# Interface replacements in a nanobody against bacterial 8-oxo-dGTP diphosphatase

Target, bacterial 8-oxo-dGTP diphosphatase: MAERFLQPDGHLHGVVVACQRADGRWLMIRRSSSVPAPLKVCFPGGALDEGEDQETTLVREMQEELGAIVEPIQCVWNHRWPDRALTLWGWLAELKSTTLTPSPDEVHEILWLSETEALSHPDVLPNTDKFLAALRQAMG

Starting nanobody, numbered sequentially along the chain: QVQLVESGGGLVQPGRSLRLSCAASGYTIKSYVMAWYRQAPGKQRELVASIGSNGRTFYADSVKGRFTISRDNGKNTVYLQMNSLKPEDTAVYYCNVVFGFYWGQGTQVTVSS

This is the structural model for those sequences.
């Protein structure tokens, strides 16, 4: 899904989706070389379409990017960049699929990372630490 | 692989106009929200204007009515028409996709007597 719509507040709104495996590792991706922020490591997700709510967006984007069936649990974080037209919403979700089919146009590779590995990853996107902190708060 | 190149800056007197261009390569801009930003010395970078694929635009209050963002998808280029320039518009101007964390050199705009 392309990042193509401004919402009425003048921002692109996106969701990032956190699914945890039984061993405590998080489902993350390396972005493809042909998208903005190429080859960076982040949580999967995508932008809201015009008029779409966040739960609908996260379900659609997880299917599109990873072939993943997920169930949204709760929004635990948001971050608004005053110096760019971007707002992100961080969601905890349950992964229902046992097999993932990454879309090569959007995803270079799937990574299962612990919090420590994600926080120390040299290619991780900014503010991943804040979303991980919010996840810890919501789960504990 | 993805590149955005800003041009069209210069030194101008207050009240004059400039048109900035942002040529993109490595992806097709029609699929993305594009934006212009500026950074004056000692200041944080700020959003100036943005344009979505659906034609919706948004402007910072300080430039509304004076600046116009537009896109030419056929040329893979975004423009910023800057009218009625003021000394406080002096800055380096950058374009980017909204989810872009890599910045080019930008183009300098200087408005002074």

All structures and effects on binding were computed predictions, with nothing measured in a laboratory.

## CDR2 and CDR3 contacts

Carrying Ser31Thr in CDR1 and Ser50Glu and Gly52Ser in CDR2, the binder was predicted to bind far more weakly than the starting design. Binder Ser50 had rested against target Leu6, while Ser31 and Gly52 had grazed the target's N-terminal segment. The variant could not be placed reliably on the target, so no new contacts explained the loss. The starting design remained the current lead.

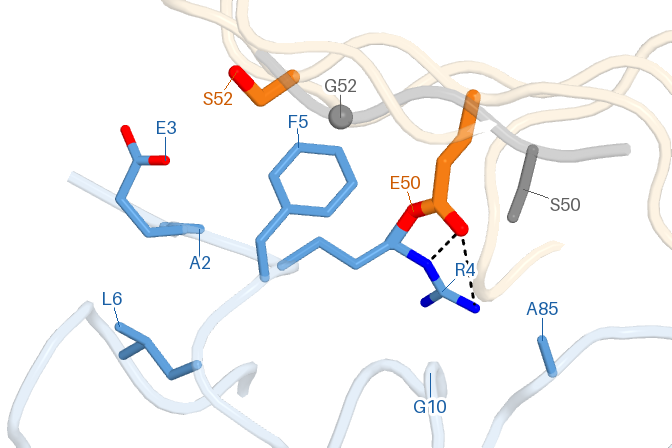
Ser50Glu and Gly52Ser are shown with target Glu3 to Leu6, with old side chains gray, new ones orange and target residues blue. Dashes in these pictures mark polar contacts in a single prediction; the text counts only contacts that most of the models share.

Modelling placed Phe101Leu, in CDR3, about level with the current lead, and it was not retained. Both side chains lay against target Leu125 and Pro126, but leucine exchanged the contact with target Arg84 for Ala37 and Lys40. An aromatic ring therefore seemed dispensable here.

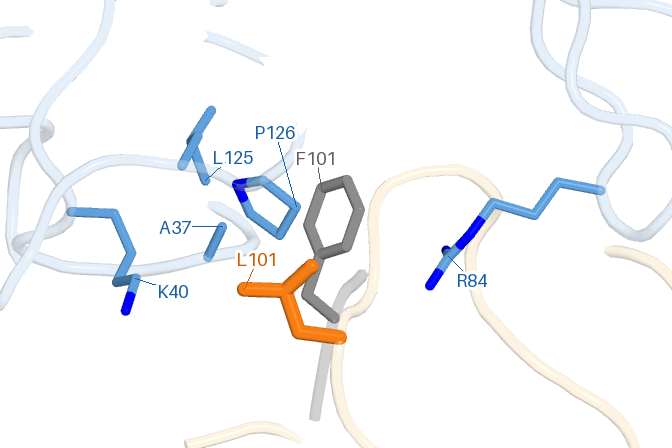
Phe101Leu is shown with target Ala37, Lys40, Arg84, Leu125 and Pro126.

Ile51Leu in CDR2, with Val98Asp and Tyr102Met in CDR3, was expected to weaken binding greatly and was discarded. Binder Val98 had packed among target Leu12, Ala85 and Leu86, whereas Ile51 had only brushed target Leu6 and Tyr102 had met target Lys40. No dependable complex emerged. Burying a carboxylate in the valine's nonpolar site was a plausible cause, although this step did not isolate it.

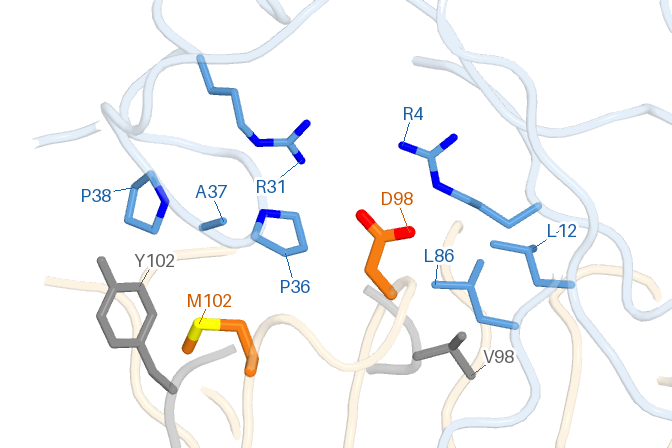
Val98Asp and Tyr102Met are shown with target Leu12, Pro36, Ala37, Pro38 and Leu86.

With Asn54Leu and Arg56Lys in CDR2, predicted binding was impaired, and the current lead stood. Binder Asn54 had touched target Phe5, but leucine found no consistent partner. Lysine preserved the arginine's salt bridge to target Glu50 while its packing moved from target Leu6 to Phe5. Keeping the charge pair was apparently not enough to sustain this loop's fit.

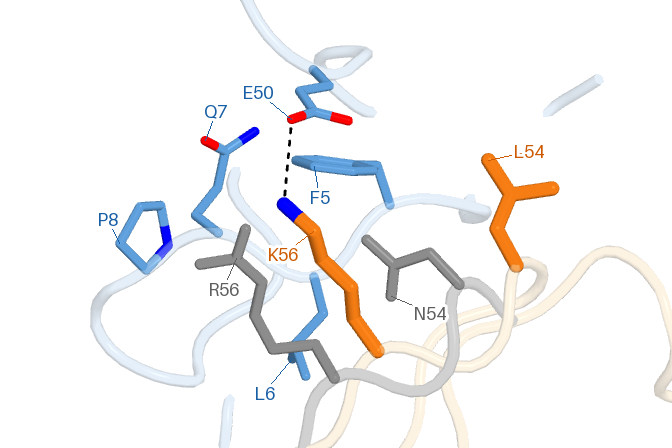
Asn54Leu and Arg56Lys are shown with target Phe5 to Pro8 and Glu50.

## CDR3 between the target's Pro36 and Arg84 loops

The prediction for Phe99Trp with Gly100Glu, both in CDR3, placed the pair above the current lead. Tryptophan kept the contacts with target Glu3, Arg31 and Leu86 and traded Ala37 and Leu125 for Pro36 and Leu88. Glutamate retained glycine's backbone hydrogen bond to target Arg84, and also packed against target Ala37 and hydrogen-bonded to its backbone. Elsewhere, binder Arg56 reached target Pro8. The broader ring, the added hydrogen bond or both may have helped, and this variant became the current lead.

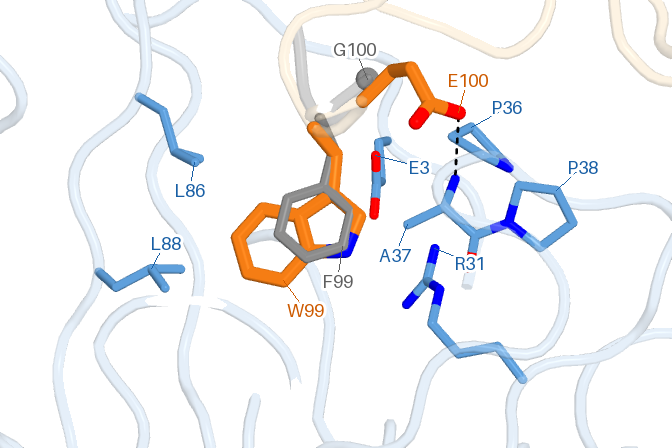
Phe99Trp and Gly100Glu are shown with target Glu3, Arg31, Pro36, Ala37, Leu86 and Leu88.

Val97Ala in CDR3 was expected to leave binding essentially as it was. Alanine still reached target Pro36, suggesting that valine's extra methyl groups added little to that contact. The current lead kept valine.

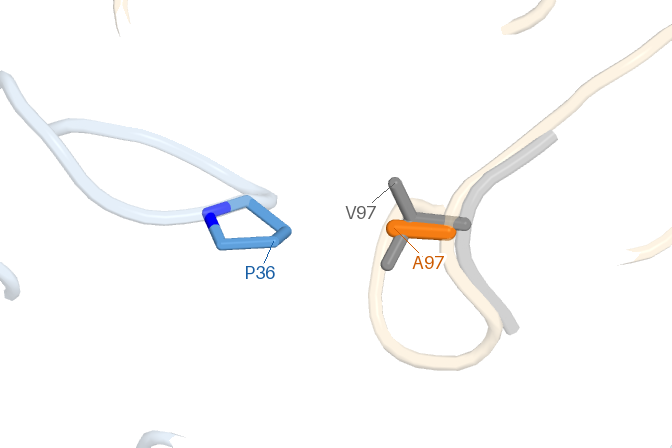
Val97Ala is shown with target Pro36.

Bearing Asn54Gly in CDR2 and Val98Ile in CDR3, the binder had weaker predicted binding and was set aside. Glycine lost the asparagine's packing against target Phe5 and its hydrogen bond to the target Leu6 backbone, and binder Arg56 left target Pro8. Isoleucine kept the backbone bond to target Arg84 and the Ala85 contact but met Leu12 instead of Leu86. Either a looser CDR2 or added bulk in CDR3 could have been responsible.

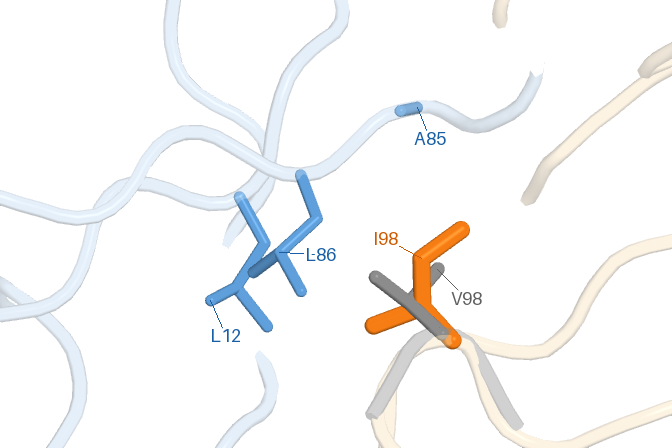
Val98Ile is shown with target Leu12, Ala85 and Leu86.

## CDR1 and CDR2 along the target's N-terminal segment

Computation ranked the CDR2 pair Ile51Met and Ser53Thr below the current lead, and neither was kept. Methionine, like isoleucine, scarcely reached target Leu6. Threonine preserved serine's packing and backbone pairing with target Arg4 and added a hydrogen bond to that backbone, while binder Val2 lost target Pro38. The local contacts did not explain the decline.

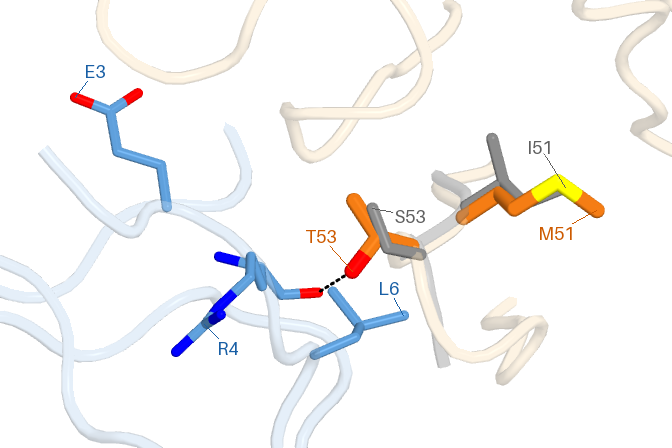
Ile51Met and Ser53Thr are shown with target Glu3, Arg4 and Leu6.

Val33His in CDR1, Ile51Tyr in CDR2 and Trp99Val in CDR3 were together expected to weaken binding severely and were dropped. Binder Val33 had paired its backbone with target Glu3 and contacted Arg4, Phe5, Leu6 and Leu12; histidine kept only Leu12. Binder Tyr51 had no stable partner, and Val99 made a backbone bond to target Arg84 but none of tryptophan's packing. CDR2 also lost hydrogen bonds to target Arg4 and Leu6, so the damage appeared to span all three loops.

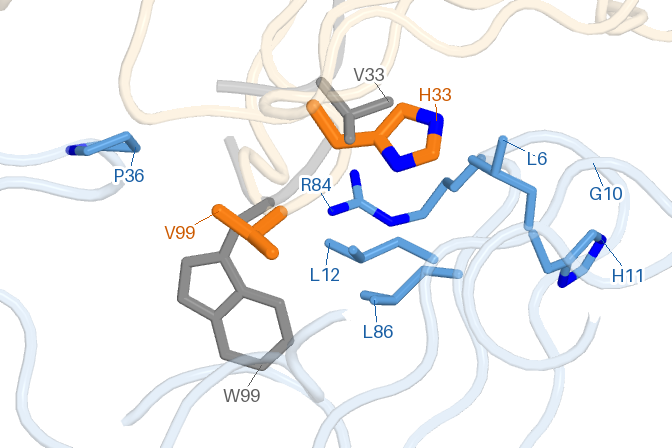
Val33His and Trp99Val are shown with target Leu6, Leu12, Pro36, Arg84 and Leu86.

Carrying Gly26Glu in CDR1 and Gly52Leu in CDR2, the binder was greatly impaired in modelled binding, leaving the current lead in place. Binder position 26 stayed peripheral, skimming target Ser33 instead of Ser34. Leucine packed against target Arg4, Phe5 and Leu6, where glycine had made only glancing contact, but binder Val33 lost target Leu12 and binder Ser50 lost target Leu6. Leucine may have crowded its neighbours, although a penalty from the glutamate could not be excluded.

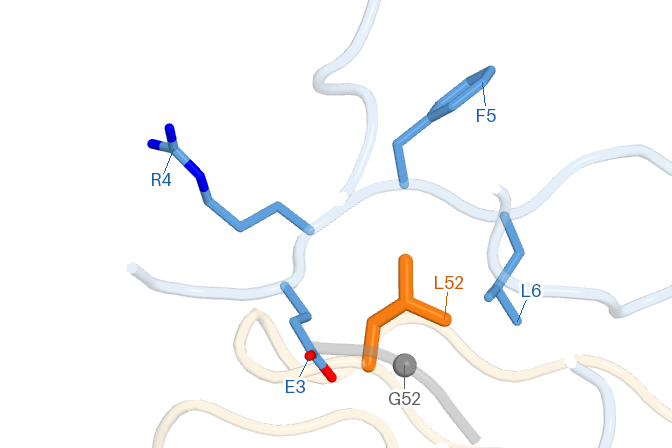
Gly52Leu is shown with target Glu3, Arg4, Phe5 and Leu6.

Modelling put Tyr32His in CDR1, with Arg56Lys and Phe58Tyr in CDR2, far below the current lead, and none was adopted. Histidine kept target Pro36 but exchanged Glu3 for Met1. Lysine held the salt bridge to target Glu50 yet lost arginine's hydrogen bond to the target Leu6 backbone and its packing along Leu6 to Pro8. Binder Tyr58 still covered target Asp9 and Gly10, making the other two replacements the likelier causes.

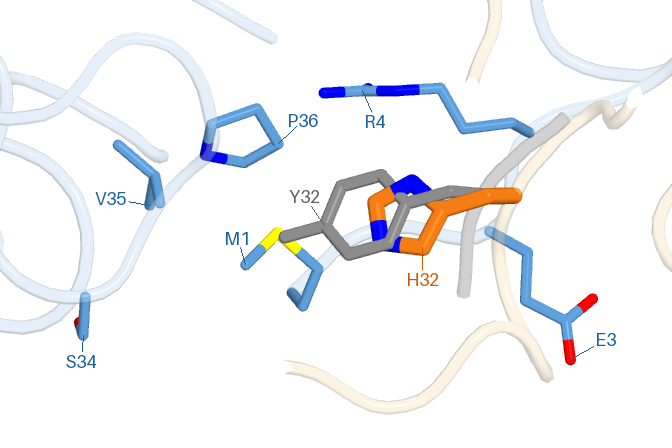
Tyr32His is shown with target Met1, Glu3 and Pro36.

Arg56Trp alone, in CDR2, was expected to weaken binding and was not retained. Tryptophan lay against target Glu50 but could not form a salt bridge, and the contacts along target Leu6 to Pro8 disappeared, including the hydrogen bond. A new hydrogen bond from binder Trp99 to target Glu3 apparently did not compensate.

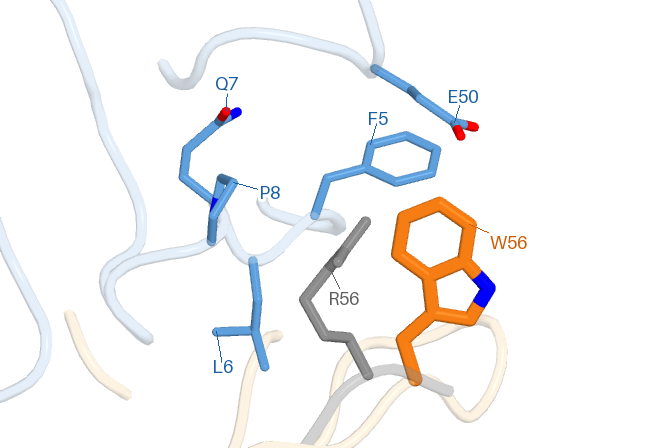
Arg56Trp is shown with target Phe5 to Pro8 and Glu50.

With Gly52Thr in CDR2, the binder was improved in predicted binding and became the current lead. Threonine turned glycine's marginal contact into packing against target Arg4, Phe5 and Leu6. Binder Ser31 gained target Ala2, and binder Val33 gained packing and a backbone hydrogen bond with target Glu3. In exchange, binder Ser50 and Asn54 left target Leu6 and Phe5, respectively, and binder Ser53 lost its backbone pairing with target Arg4. Leucine had reached the same residues as threonine, so a compact shape may have mattered more than contact alone.

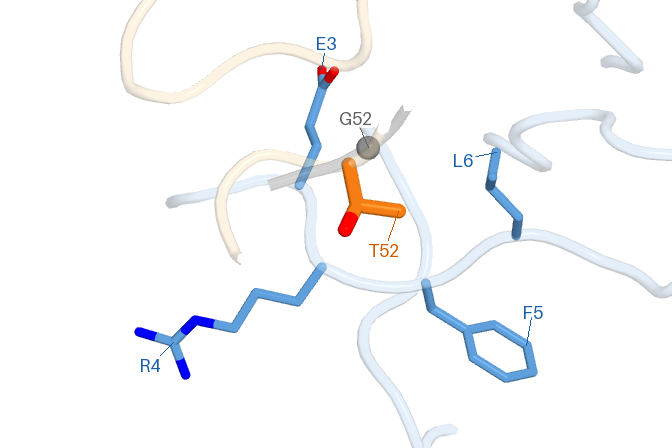
Gly52Thr is shown with target Glu3, Arg4, Phe5 and Leu6.

## The binding loops and their aromatic flanks

The prediction for Phe58Tyr alone, in CDR2, was about level with the current lead, which kept phenylalanine. Both rings rested on target Asp9 and Gly10, and the hydroxyl gained no partner. A salt bridge appeared between binder framework Arg45 and target Asp83 without a clear benefit.

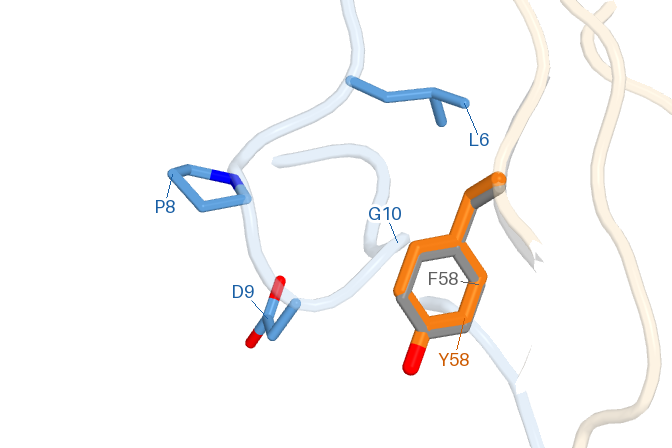
Phe58Tyr is shown with target Leu6, Pro8, Asp9 and Gly10.

Ser53His in CDR2 with Val98Ile in CDR3 was expected to weaken binding sharply and was discarded. Binder Ser53 had by then been hydrogen-bonding to the target Glu3 backbone through both its backbone and its side chain. Histidine lost these bonds and leaned on target Arg4, which binder Thr52 and Asn54 no longer contacted. Isoleucine reproduced valine's contacts, which pointed toward disruption of CDR2 by histidine without establishing it.

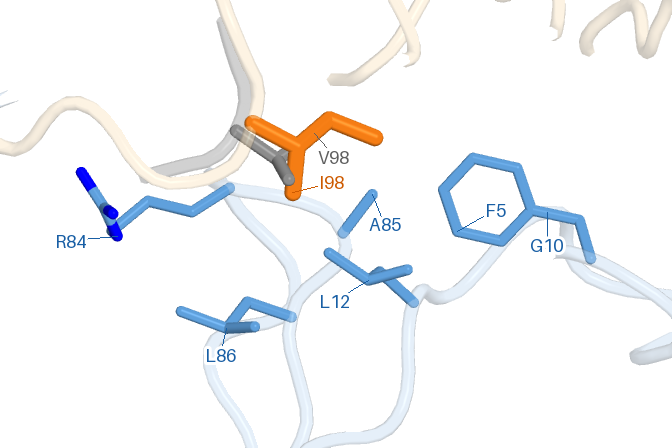
Val98Ile is shown with target Leu12, Arg84, Ala85 and Leu86.

Carrying Ser53Ala and Arg56Asn in CDR2 and Phe101Ile in CDR3, the binder showed stronger computed binding and became the current lead. Alanine kept the backbone pairing with target Glu3, while asparagine gave up the salt bridge to target Glu50 and only grazed Arg4 and Leu6. Isoleucine retained target Leu125 and exchanged Trp81, Arg84 and Pro126 for Ala37 and Lys40. Binder framework Arg45 gained packing, a hydrogen bond and a salt bridge with target Asp83. These gains may have outweighed the losses, but no single replacement could be credited.

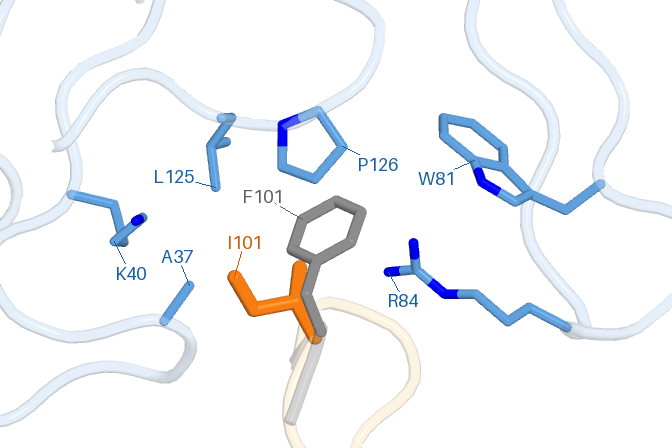
Phe101Ile is shown with target Ala37, Lys40, Trp81, Arg84, Leu125 and Pro126.

Modelling placed Tyr27Lys in CDR1 with Tyr102Trp in CDR3 far below the current lead, and both were rejected. Binder Tyr27 had packed against target Pro36, whereas lysine met Ser34. Tryptophan lost tyrosine's faint contact with target Lys40, and binder Val2, Ser31 and Gln44 parted from target Pro38, Ala2 and Pro82, respectively. Aromatic rings pack well on proline, so removing Tyr27 may have loosened the wider interface.

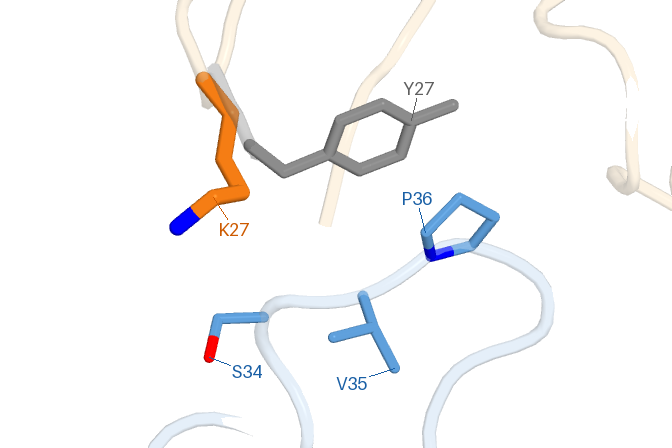
Tyr27Lys is shown with target Ser34, Val35 and Pro36.

## The whole interface

The best design combined Gly52Thr, Ser53Ala, Arg56Asn, Phe99Trp, Gly100Glu and Phe101Ile. It was predicted to bind far better than the starting nanobody, and its interface was modelled with confidence.

Final sequence: QVQLVESGGGLVQPGRSLRLSCAASGYTIKSYVMAWYRQAPGKQRELVASITANGNTFYADSVKGRFTISRDNGKNTVYLQMNSLKPEDTAVYYCNVVWEIYWGQGTQVTVSS

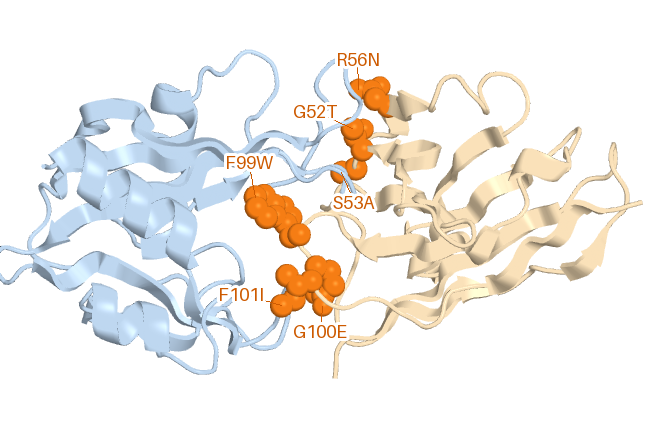
The final complex is shown with the target pale blue, the binder pale orange and the side chains that differ from the start as orange spheres.

In CDR3, the predictions favored nonpolar packing supported by backbone hydrogen bonds to target Arg84. Binder Val98 sat among target Leu12, Ala85 and Leu86, and the large ring of binder Trp99 spanned target Pro36, Leu86 and Leu88. That ring was favored jointly with binder Glu100, which bonded to the target Ala37 backbone. Binder position 101 accepted aliphatic side chains, and position 97 tolerated alanine.

Along the target's N-terminal segment, the predictions favored compact binder residues: valine at 33, threonine at 52, and alanine or serine at 53. Only Gly52Thr was shown to improve predicted binding by itself. Around this core, binder Tyr27 and Tyr32 met target Pro36, phenylalanine or tyrosine at binder position 58 covered target Asp9 and Gly10, and framework Tyr37 and Arg45 engaged target Asp83. The salt bridge from binder position 56 was dispensable in the final combination, although tryptophan there had been unfavorable.

The predictions disfavored designs with acidic residues at binder positions 50 or 98, bulky ones at 52 or 53, isoleucine at 98 or a small residue at 99, as well as those replacing Tyr27, Tyr32, Val33, Ile51 or Asn54. These cautions all came from steps with several replacements, so they applied more firmly to the combinations than to any one residue.